Mutating an antibody Fv against a DUF2190 family protein

Target, a DUF2190 family protein from Eubacteriales: MNYNQIGDVTATFRTSGNVLVGDLVSLKENSTVQSAAADEEIIGVCVSKNGIYAGVQVRGGVTVACADSALKVGYRQLKAAADNKIALGTAGAYHLVVSVDTAAETAMVLL

Starting Fv, with heavy (HC) and light (LC) chains each numbered sequentially: VH: QVQLVQSGAEVAKPGTSVKLSCKASGYTSTNYSDQWVKQRPGQGLEWIGTIYYEDGDTGYAQKFQGKATLTADKSSKTVYMHLSSLASEDSAVYYCARIEYGKPYSIVYWGQGTSVTVSS VL: DIVMTQSHLSMSTSLGDPVSITCKASQDVLFQLAWYQQKPGQSPRRLIYSARRQDIGVPDRFTGSGAGTDFTFTISSVQAEDLAVYYCQQHLRKLYTFGGGTKLEIK

Predicted structure:
């Protein structure tokens, strides 16, 4: 099953700090994203960069590395972990975990 | 400042076991993992396994399944590696490396290494 | 296990020249790739993580690039103190395997 580009929504944000394409991002302040720090809410993935502006995918499927071996399919509360990974949270938005690759320690999630 | 201190050099006979330790000082975070790495003289780095301190979760390289066991003792804030059924190929320097999480990017600290010599 | 392959065991270069070291993963590791430097008689030091990010205190001449299965580490202008063995390592949660290493020699 290929989930890429089906239902993807992107929006443009200003960046704070060194946001790179592929980063999970969080909101720092109004219309401004940063690379997501551990425990922060994930709002999307940086998919493009032009100067101090980033295109951020805020909806749709992404493959991300897991910091938590207990991650399972289904709706899960997720948070950022260090080094551009996701972890299970105890608060915040639910995201659909579509698949988990336990050998690679990655997951496909819908934002 | 975090310093990782590993236990002292070991000399052991074939077929026996050793238990190596790695401990940090001056630091209270529990959001970290410790990697253990083997390096034989003149050889490259071999990853042995990783232990996540808080939940005790572990992962091992296939080569070291059944050879190495990683444990954490929260009362002493020490991580241990047990090497079993020692053979001459286990003679090496063993490093612990700590990956600290809880910032946007991890921080890595290395211990000084522990020399293990297996001799008859 | 994920196998990390560095195709060159050693490389020779001159001071001030650029050098690039490559690393190939046996499967997709996204951006979860680090580069380590080990100087003679020393513990390893992480220079690059997440494929592209310099660790704290790492000089600007050390850069990394790549994603997925193909990665490159570059020293833009080699200095005498860069004599070392360089290792790639994938850093997915439980799978932290090293490449075989590439020894950099300075003419």
């Amino acid at each position: 099953m290929n989930y890429n580009q089906i239902g993807d929504v992107t929006a443009t944000f200003r960046t704070s700090g060194n946001v790179l394409v592929g980063d999970l991002v969080s909101l720092k302040e109004n219309s401004t994203v940063q690379s997501a720090a551990a425990d922060e809410e994930i709002i999307g993935v940086c998919v493009s960069k032009n100067g101090i502006y980033a295109g951020v995918q805020v909806r749709g499927g992404v493959t991300v590395a897991c910091a938590d071996s207990a991650l399972k399919v289904g709706y899960r509360q997720l948070k950022a972990a260090a080094d551009n990974k996701i972890a299970l949270g105890t608060a915040g938005a639910y995201h659909l975990v579509v698949s988990v690759d336990t050998a690679a320690e990655t997951a496909m999630v819908l934002l | 400042q975090v310093q990782l201190v590993q236990s002292g050099a070991e000399v052991a006979k074939p077929g026996t076991s050793v238990k190596l330790s790695c401990k940090a000082s001056g630091y209270t975070s529990t959001n970290y993992s410790d990697q253990w790495v083997k390096q034989r003289p003149g050889q490259g780095l071999e990853w042995i396994g990783t232990i996540y301190y808080e939940d005790g979760d572990t992962g091992y390289a296939q080569k070291f399944q059944g050879k190495a066991t990683l444990t954490a003792d929260k009362s002493s804030k020490t991580v241990y590696m047990h090497l079993s059924s020692l053979a001459s190929e286990d003679s090496a320097v063993y490093y612990c490396a700590r990956i600290e999480y809880g910032k946007p990017y991890s921080i890595v600290y290395w211990g000084q290494g522990t020399s293990v010599t297996v001799s008859s | 296990d994920i196998v990390m392959t560095q195709s060159h065991l050693s490389m020779s270069t001159s001071l001030g020249d650029p050098v690039s070291i490559t690393c190939k993963a046996s499967q997709d590791v996204l951006f979860q790739l680090a580069w380590y430097q080990q100087k003679p008689g020393q513990s390893p030091r992480r220079l690059i993580y997440s494929a592209r990010r310099q660790d704290i205190g790492v000089p600007d001449r050390f850069t990394g690039s790549g994603a997925g299965t193909d990665f490159t580490f570059t020293i833009s202008s080699v200095q005498a103190e860069d004599l070392a063995v360089y290792y790639c390592q994938q850093h997915l949660r439980k799978l932290y395997t090293f490449g075989g290493g590439t020894k950099l020699e300075i003419k």

The structures and changes in binding described here are all predictions, not measurements.

1. Problem: In the starting design, HC Ser106 hydrogen-bonds to target Asp83, LC Arg52 contacts target Leu20 and the Val21 backbone, and LC Leu92 rests against target Ala104. What happens with HC S106H and LC R52S/L92G together? Solution: The variant is predicted to bind far more weakly, and the starting design remains the parent sequence. No reliable binding arrangement emerges, so there are no new contacts to read, and no single mutation can be blamed.

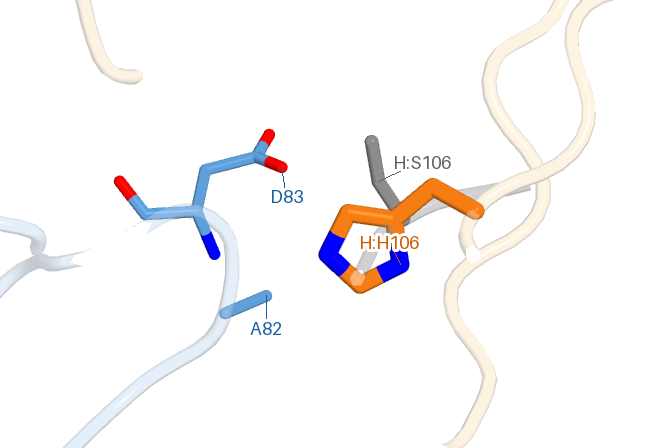
HC S106H near target Ala82 and Asp83, with the old side chain gray, the new one orange and target residues blue. Here and below, any dashes link polar atoms that lie close in one sampled model; some don't hold up in repeat predictions, and the text doesn't count them.

2. Problem: LC Leu92, in CDR-L3, touches target Ala104. What does L92P do by itself? Solution: The mutant is predicted to bind more tightly and becomes the parent sequence. Proline lies against target Glu105, which trades its packing with LC Arg93 and Lys94 for hydrogen bonds to the LC Lys94 and Leu95 backbone. LC Gln32 also gains a hydrogen bond to target Lys85. The rigid ring probably holds the loop in a shape that presents its backbone to Glu105.

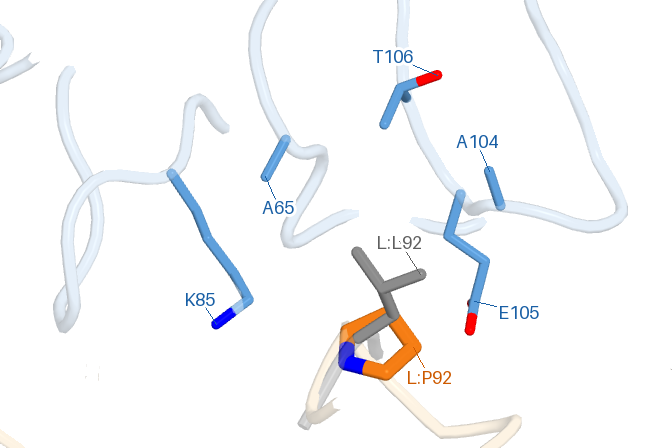
LC L92P with target Lys85, Ala104 and Glu105.

3. Problem: LC Lys94 now hydrogen-bonds to target Glu105 through its backbone. How does K94R fare? Solution: Predicted binding is about the same, and lysine stays. Arginine makes the same bond, as expected when the side chain is not the partner. Nearby, LC Arg93 gains a hydrogen bond to target Ser69, while LC Leu95 loses its packing against Glu105.

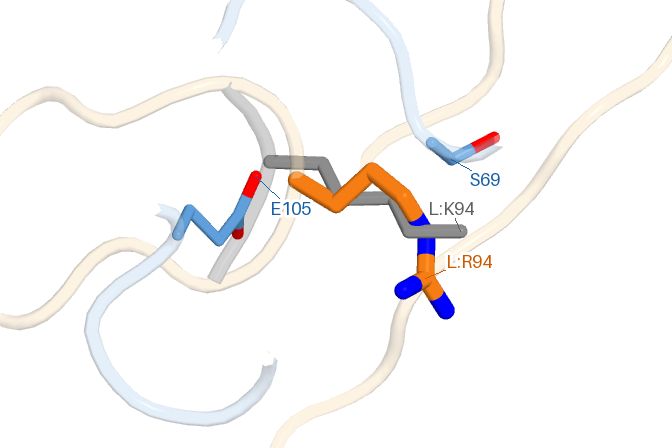
LC K94R with target Ser69 and Glu105.

4. Problem: LC Phe31, in CDR-L1, lies against target Gly22. What is the effect of F31Y? Solution: The mutant is predicted to bind about as tightly as the parent sequence and is not kept. Tyrosine covers Gly22 in the same way, and its hydroxyl finds no partner, so the shared ring seems to supply the contact.

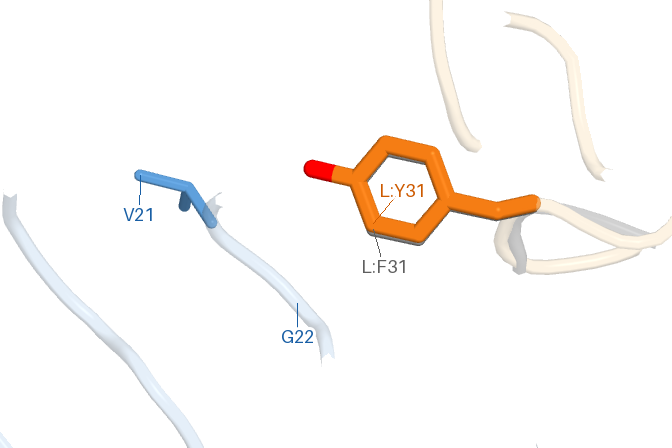
LC F31Y beside target Val21 and Gly22.

5. Problem: HC Pro104, in CDR-H3, touches target Ala37. What follows from P104R? Solution: This design is predicted to bind more tightly and takes over as the parent sequence. Arginine keeps the Ala37 contact, lies along target Ser35, and hydrogen-bonds to target Gln34 and the Ser35 backbone. Main-chain hydrogen bonds also form between HC Arg104 and target Asp83, and between HC Lys103 and target Ala38. Longer polar reach and a backbone freed from the proline ring likely outweigh the contacts that LC Gln32 and His91 lose with target Lys85.

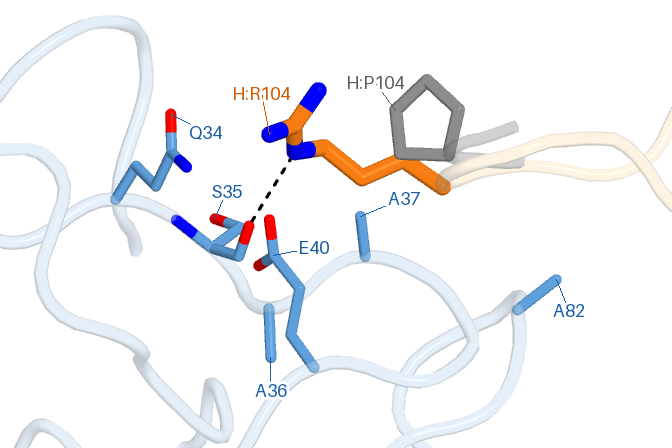
HC P104R with target Gln34, Ser35 and Ala37.

6. Problem: LC Pro92 sits against target Glu105. How does P92I compare? Solution: The isoleucine variant is predicted to bind more weakly, so proline remains. Isoleucine touches target Ala104 as well as Glu105, and the Lys85 contacts lost in round 5 return. However, LC Ile2 leaves Ala104, LC Gln27 loses its hydrogen bond to target Asp101, and the LC Arg93 backbone loses its bond to Glu105. Giving up the ring appears to unsettle the surrounding contacts.

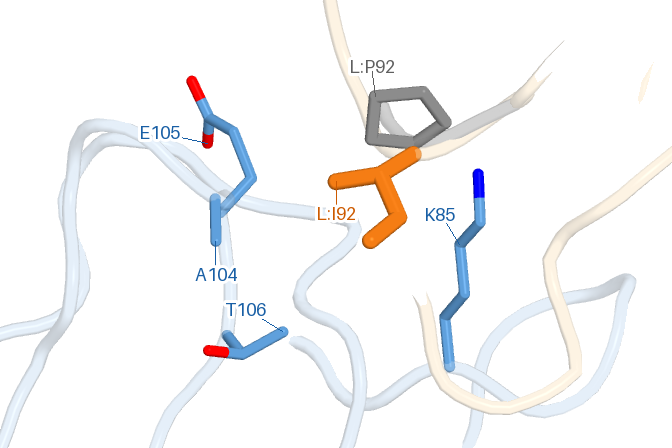
LC P92I with target Lys85, Ala104 and Glu105.

7. Problem: LC Arg53, in CDR-L2, forms a salt bridge with target Asp23, hydrogen-bonds to the target's Asn18 backbone and leans on its Leu20. What does R53H do? Solution: Binding is predicted to be weaker, and the mutation is dropped. Histidine retains only the Leu20 contact, probably because it is too short and mostly uncharged. LC Arg52 picks up a salt bridge to Asp23, which apparently does not compensate.

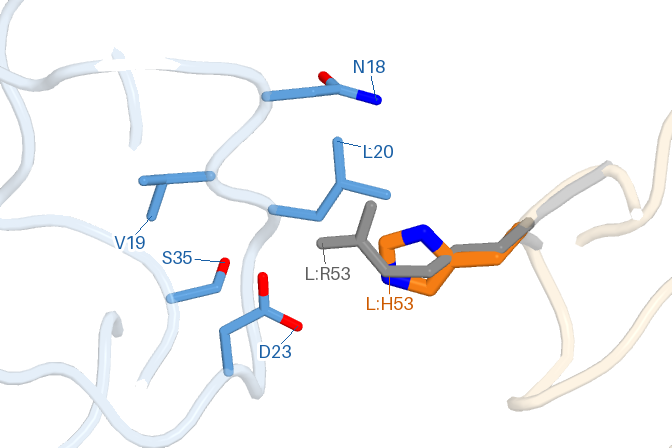
LC R53H with target Asn18, Leu20 and Asp23.

8. Problem: HC Tyr105, in CDR-H3, only grazes target Ser35, Ala82 and Asp83. What comes of Y105F? Solution: Predicted binding is essentially unchanged, and tyrosine is retained. Phenylalanine brushes Ser35 and Asp83, suggesting that the hydroxyl contributes little. The salt bridge between LC Arg52 and target Asp23 appears here too, without evident benefit.

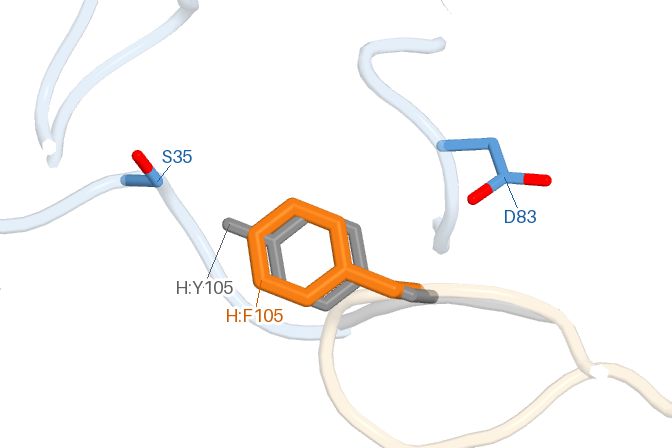
HC Y105F near target Ser35 and Asp83.

9. Problem: LC Gln32, in CDR-L1, rests on target Ala65. How does Q32L change things? Solution: The mutant is predicted to bind much as before, and the parent sequence stands. Leucine keeps the Ala65 contact, so a similarly sized nonpolar side chain seems adequate. A hydrogen bond from the LC Pro92 backbone to target Lys85 and the bridge from LC Arg52 to target Asp23 bring no net gain.

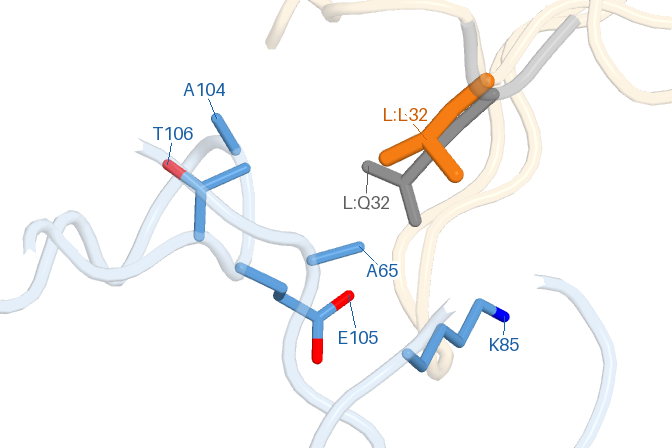
LC Q32L with target Ala65 and Lys85.

10. Problem: LC Pro92 contacts target Glu105. What happens with the aromatic mutation P92Y? Solution: This variant is predicted to bind far more weakly and is set aside. Tyrosine touches target Ala65, Ala104 and Thr106 instead of Glu105. As in round 6, contacts with target Lys85 return, while LC Ile2 and Gln27 let go of target Ala104 and Asp101. The bulky side chain probably shifts the light chain's seating, on top of removing proline's restraint.

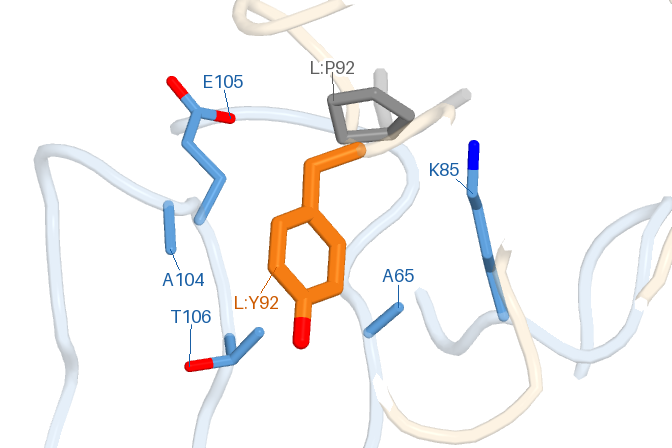
LC P92Y with target Ala65, Ala104, Glu105 and Thr106.

11. Problem: HC Tyr105 makes only glancing contact with target Ser35, Ala82 and Asp83. What does a positive charge, Y105R, do there? Solution: There is no real change in predicted binding, and the mutation is not adopted. Arginine skims Ala82 and Asp83 without forming a salt bridge. Together with round 8, this suggests that the side chain is peripheral to the interface.

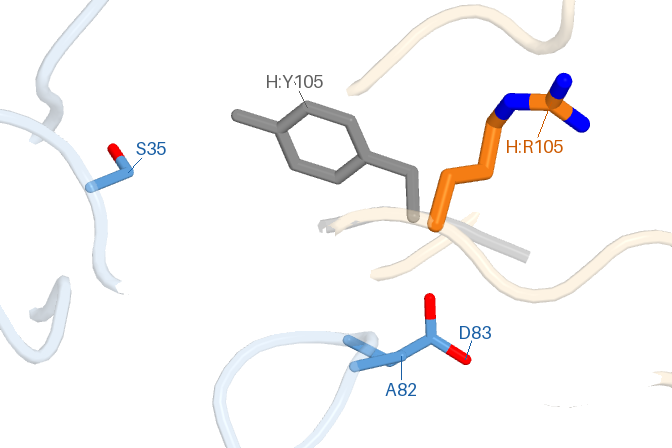
HC Y105R near target Ser35, Ala82 and Asp83.

12. Problem: HC Lys103 touches target Ala37 and pairs with the Ala38 backbone, HC Ser106 bonds to target Asp83 through both backbone and side chain, and LC His91 lightly brushes target Lys85. What is the result of HC K103M/S106G with LC H91Y? Solution: The combination is predicted to bind more weakly, leaving the parent sequence in place. Methionine and tyrosine reproduce the old contacts, whereas glycine keeps only the backbone bond to Asp83. The missing serine hydroxyl is a plausible cause, although no variant tests it alone.

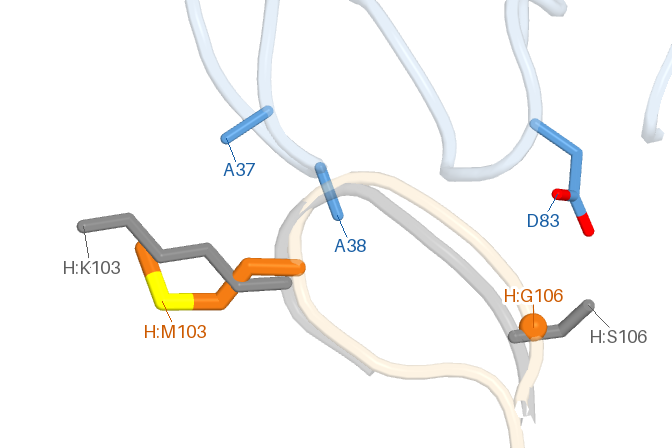
HC K103M/S106G with target Ala37, Ala38 and Asp83.

13. Problem: HC Ile107 in CDR-H3 and LC Gln54 in CDR-L2 have no lasting target contact, while LC Phe31 lies on target Val21 and Gly22. How does HC I107K with LC F31Y/Q54R fare? Solution: The design is predicted to bind more tightly, and all three mutations enter the parent sequence. Tyrosine touches the same residues, and neither new charge makes a steady contact, so the contacts do not explain the gain. F31Y alone was neutral in an earlier background. Longer-range attraction to the acidic target is possible, but no mutation can be credited individually.

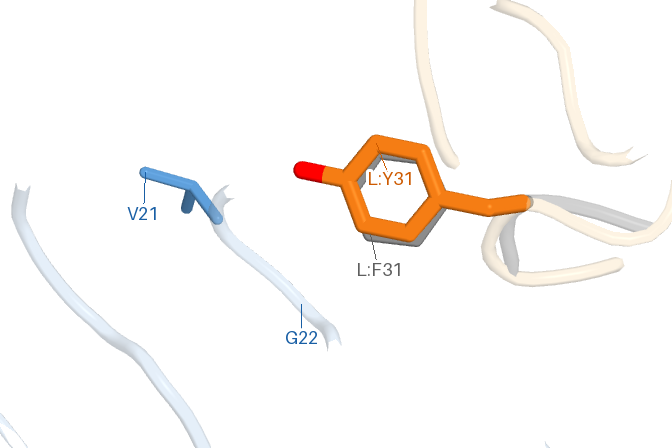
LC F31Y against target Val21 and Gly22.

14. Problem: LC Arg53 engages the target's Asn18 backbone, Leu20, Asp23 and now Ser35. What does R53K, which keeps the charge, do? Solution: Lysine is predicted to bind more weakly, so arginine stays. The Leu20 contact and Asp23 salt bridge survive, but the hydrogen bonds to Asn18 and Ser35 disappear. HC Arg104 also loses its packing on Ser35, and LC Tyr31 its contact with target Val21. With round 7, this implies that the site needs arginine's broad hydrogen-bonding group as well as its charge.

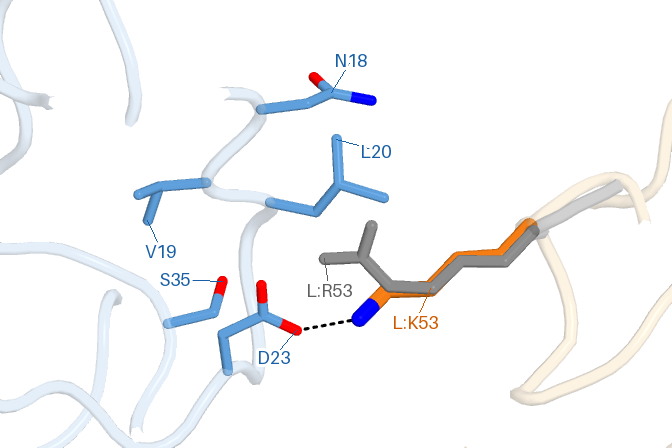
LC R53K with target Asn18, Leu20, Asp23 and Ser35.

15. Problem: Framework residue LC Tyr49 grazes target Asp83, LC Arg52 contacts target Leu20 and the Val21 backbone, and LC Leu95 both touches target Glu105 and bonds to it through the backbone. What follows from LC Y49L/R52G/L95F? Solution: Predicted binding stays about level, and the mutations are not carried forward. Leu49 still grazes Asp83, Gly52 retains only a faint touch on Leu20, and Phe95 keeps just the backbone bond. LC Gln32 gains a hydrogen bond to the target's Asn84 backbone. The lost contacts may be dispensable, or the changes may offset one another.

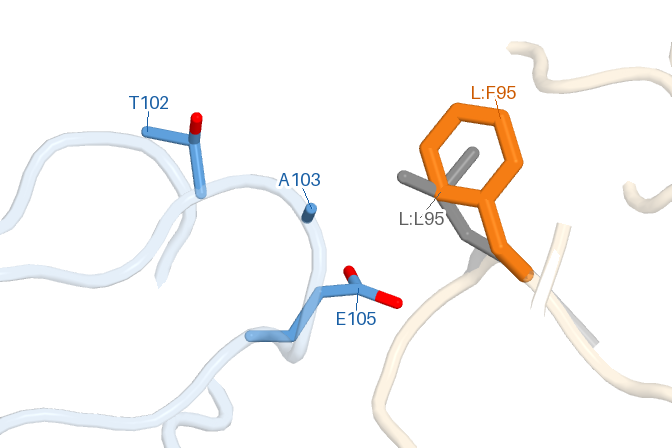
LC L95F near target Thr102, Ala103 and Glu105.

The best design is the one from round 13, carrying HC P104R/I107K and LC F31Y/Q54R/L92P. It is predicted to bind far more tightly than the starting design, with a confidently modelled interface.

Final sequence: VH: QVQLVQSGAEVAKPGTSVKLSCKASGYTSTNYSDQWVKQRPGQGLEWIGTIYYEDGDTGYAQKFQGKATLTADKSSKTVYMHLSSLASEDSAVYYCARIEYGKRYSKVYWGQGTSVTVSS VL: DIVMTQSHLSMSTSLGDPVSITCKASQDVLYQLAWYQQKPGQSPRRLIYSARRRDIGVPDRFTGSGAGTDFTFTISSVQAEDLAVYYCQQHPRKLYTFGGGTKLEIK

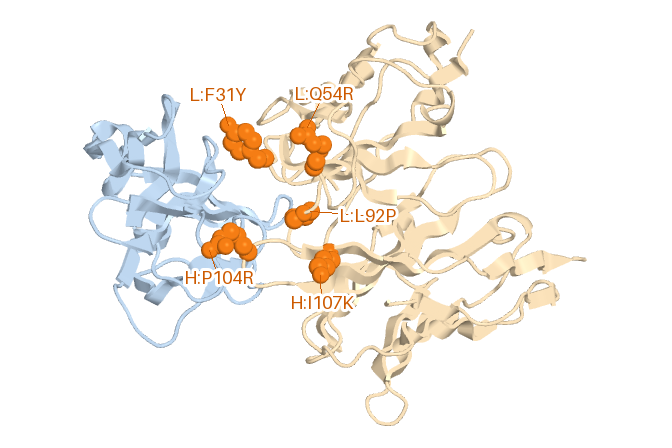
The final complex, with the target pale blue, the binder pale orange and side chains that differ from the start as orange spheres.

For this target, the predictions favor proline at LC 92, with the following loop backbone bonded to target Glu105; arginine at HC 104, reaching along target Ser35 and Ala37; and arginine at LC 53, joining target Asn18, Asp23 and Ser35. Serine at HC 106 seems worth keeping for target Asp83, though it was only changed alongside other residues. LC Leu30 on the target's Thr63 to Ala65 strand, LC Arg93 along target Ala67 to Ser69, and HC Asp57 at target Ser69 also support the modelled interface but were never varied.

The predictions leave room for either aromatic tried at LC 31, glutamine or leucine at LC 32, either basic residue tried at LC 94, and varied side chains at HC 105. They favor HC Lys107 and LC Arg54 only as a set with LC Tyr31. They argue against larger side chains in place of LC Pro92, even ones that touch more of the target, and against replacing LC Arg53 with histidine or even lysine.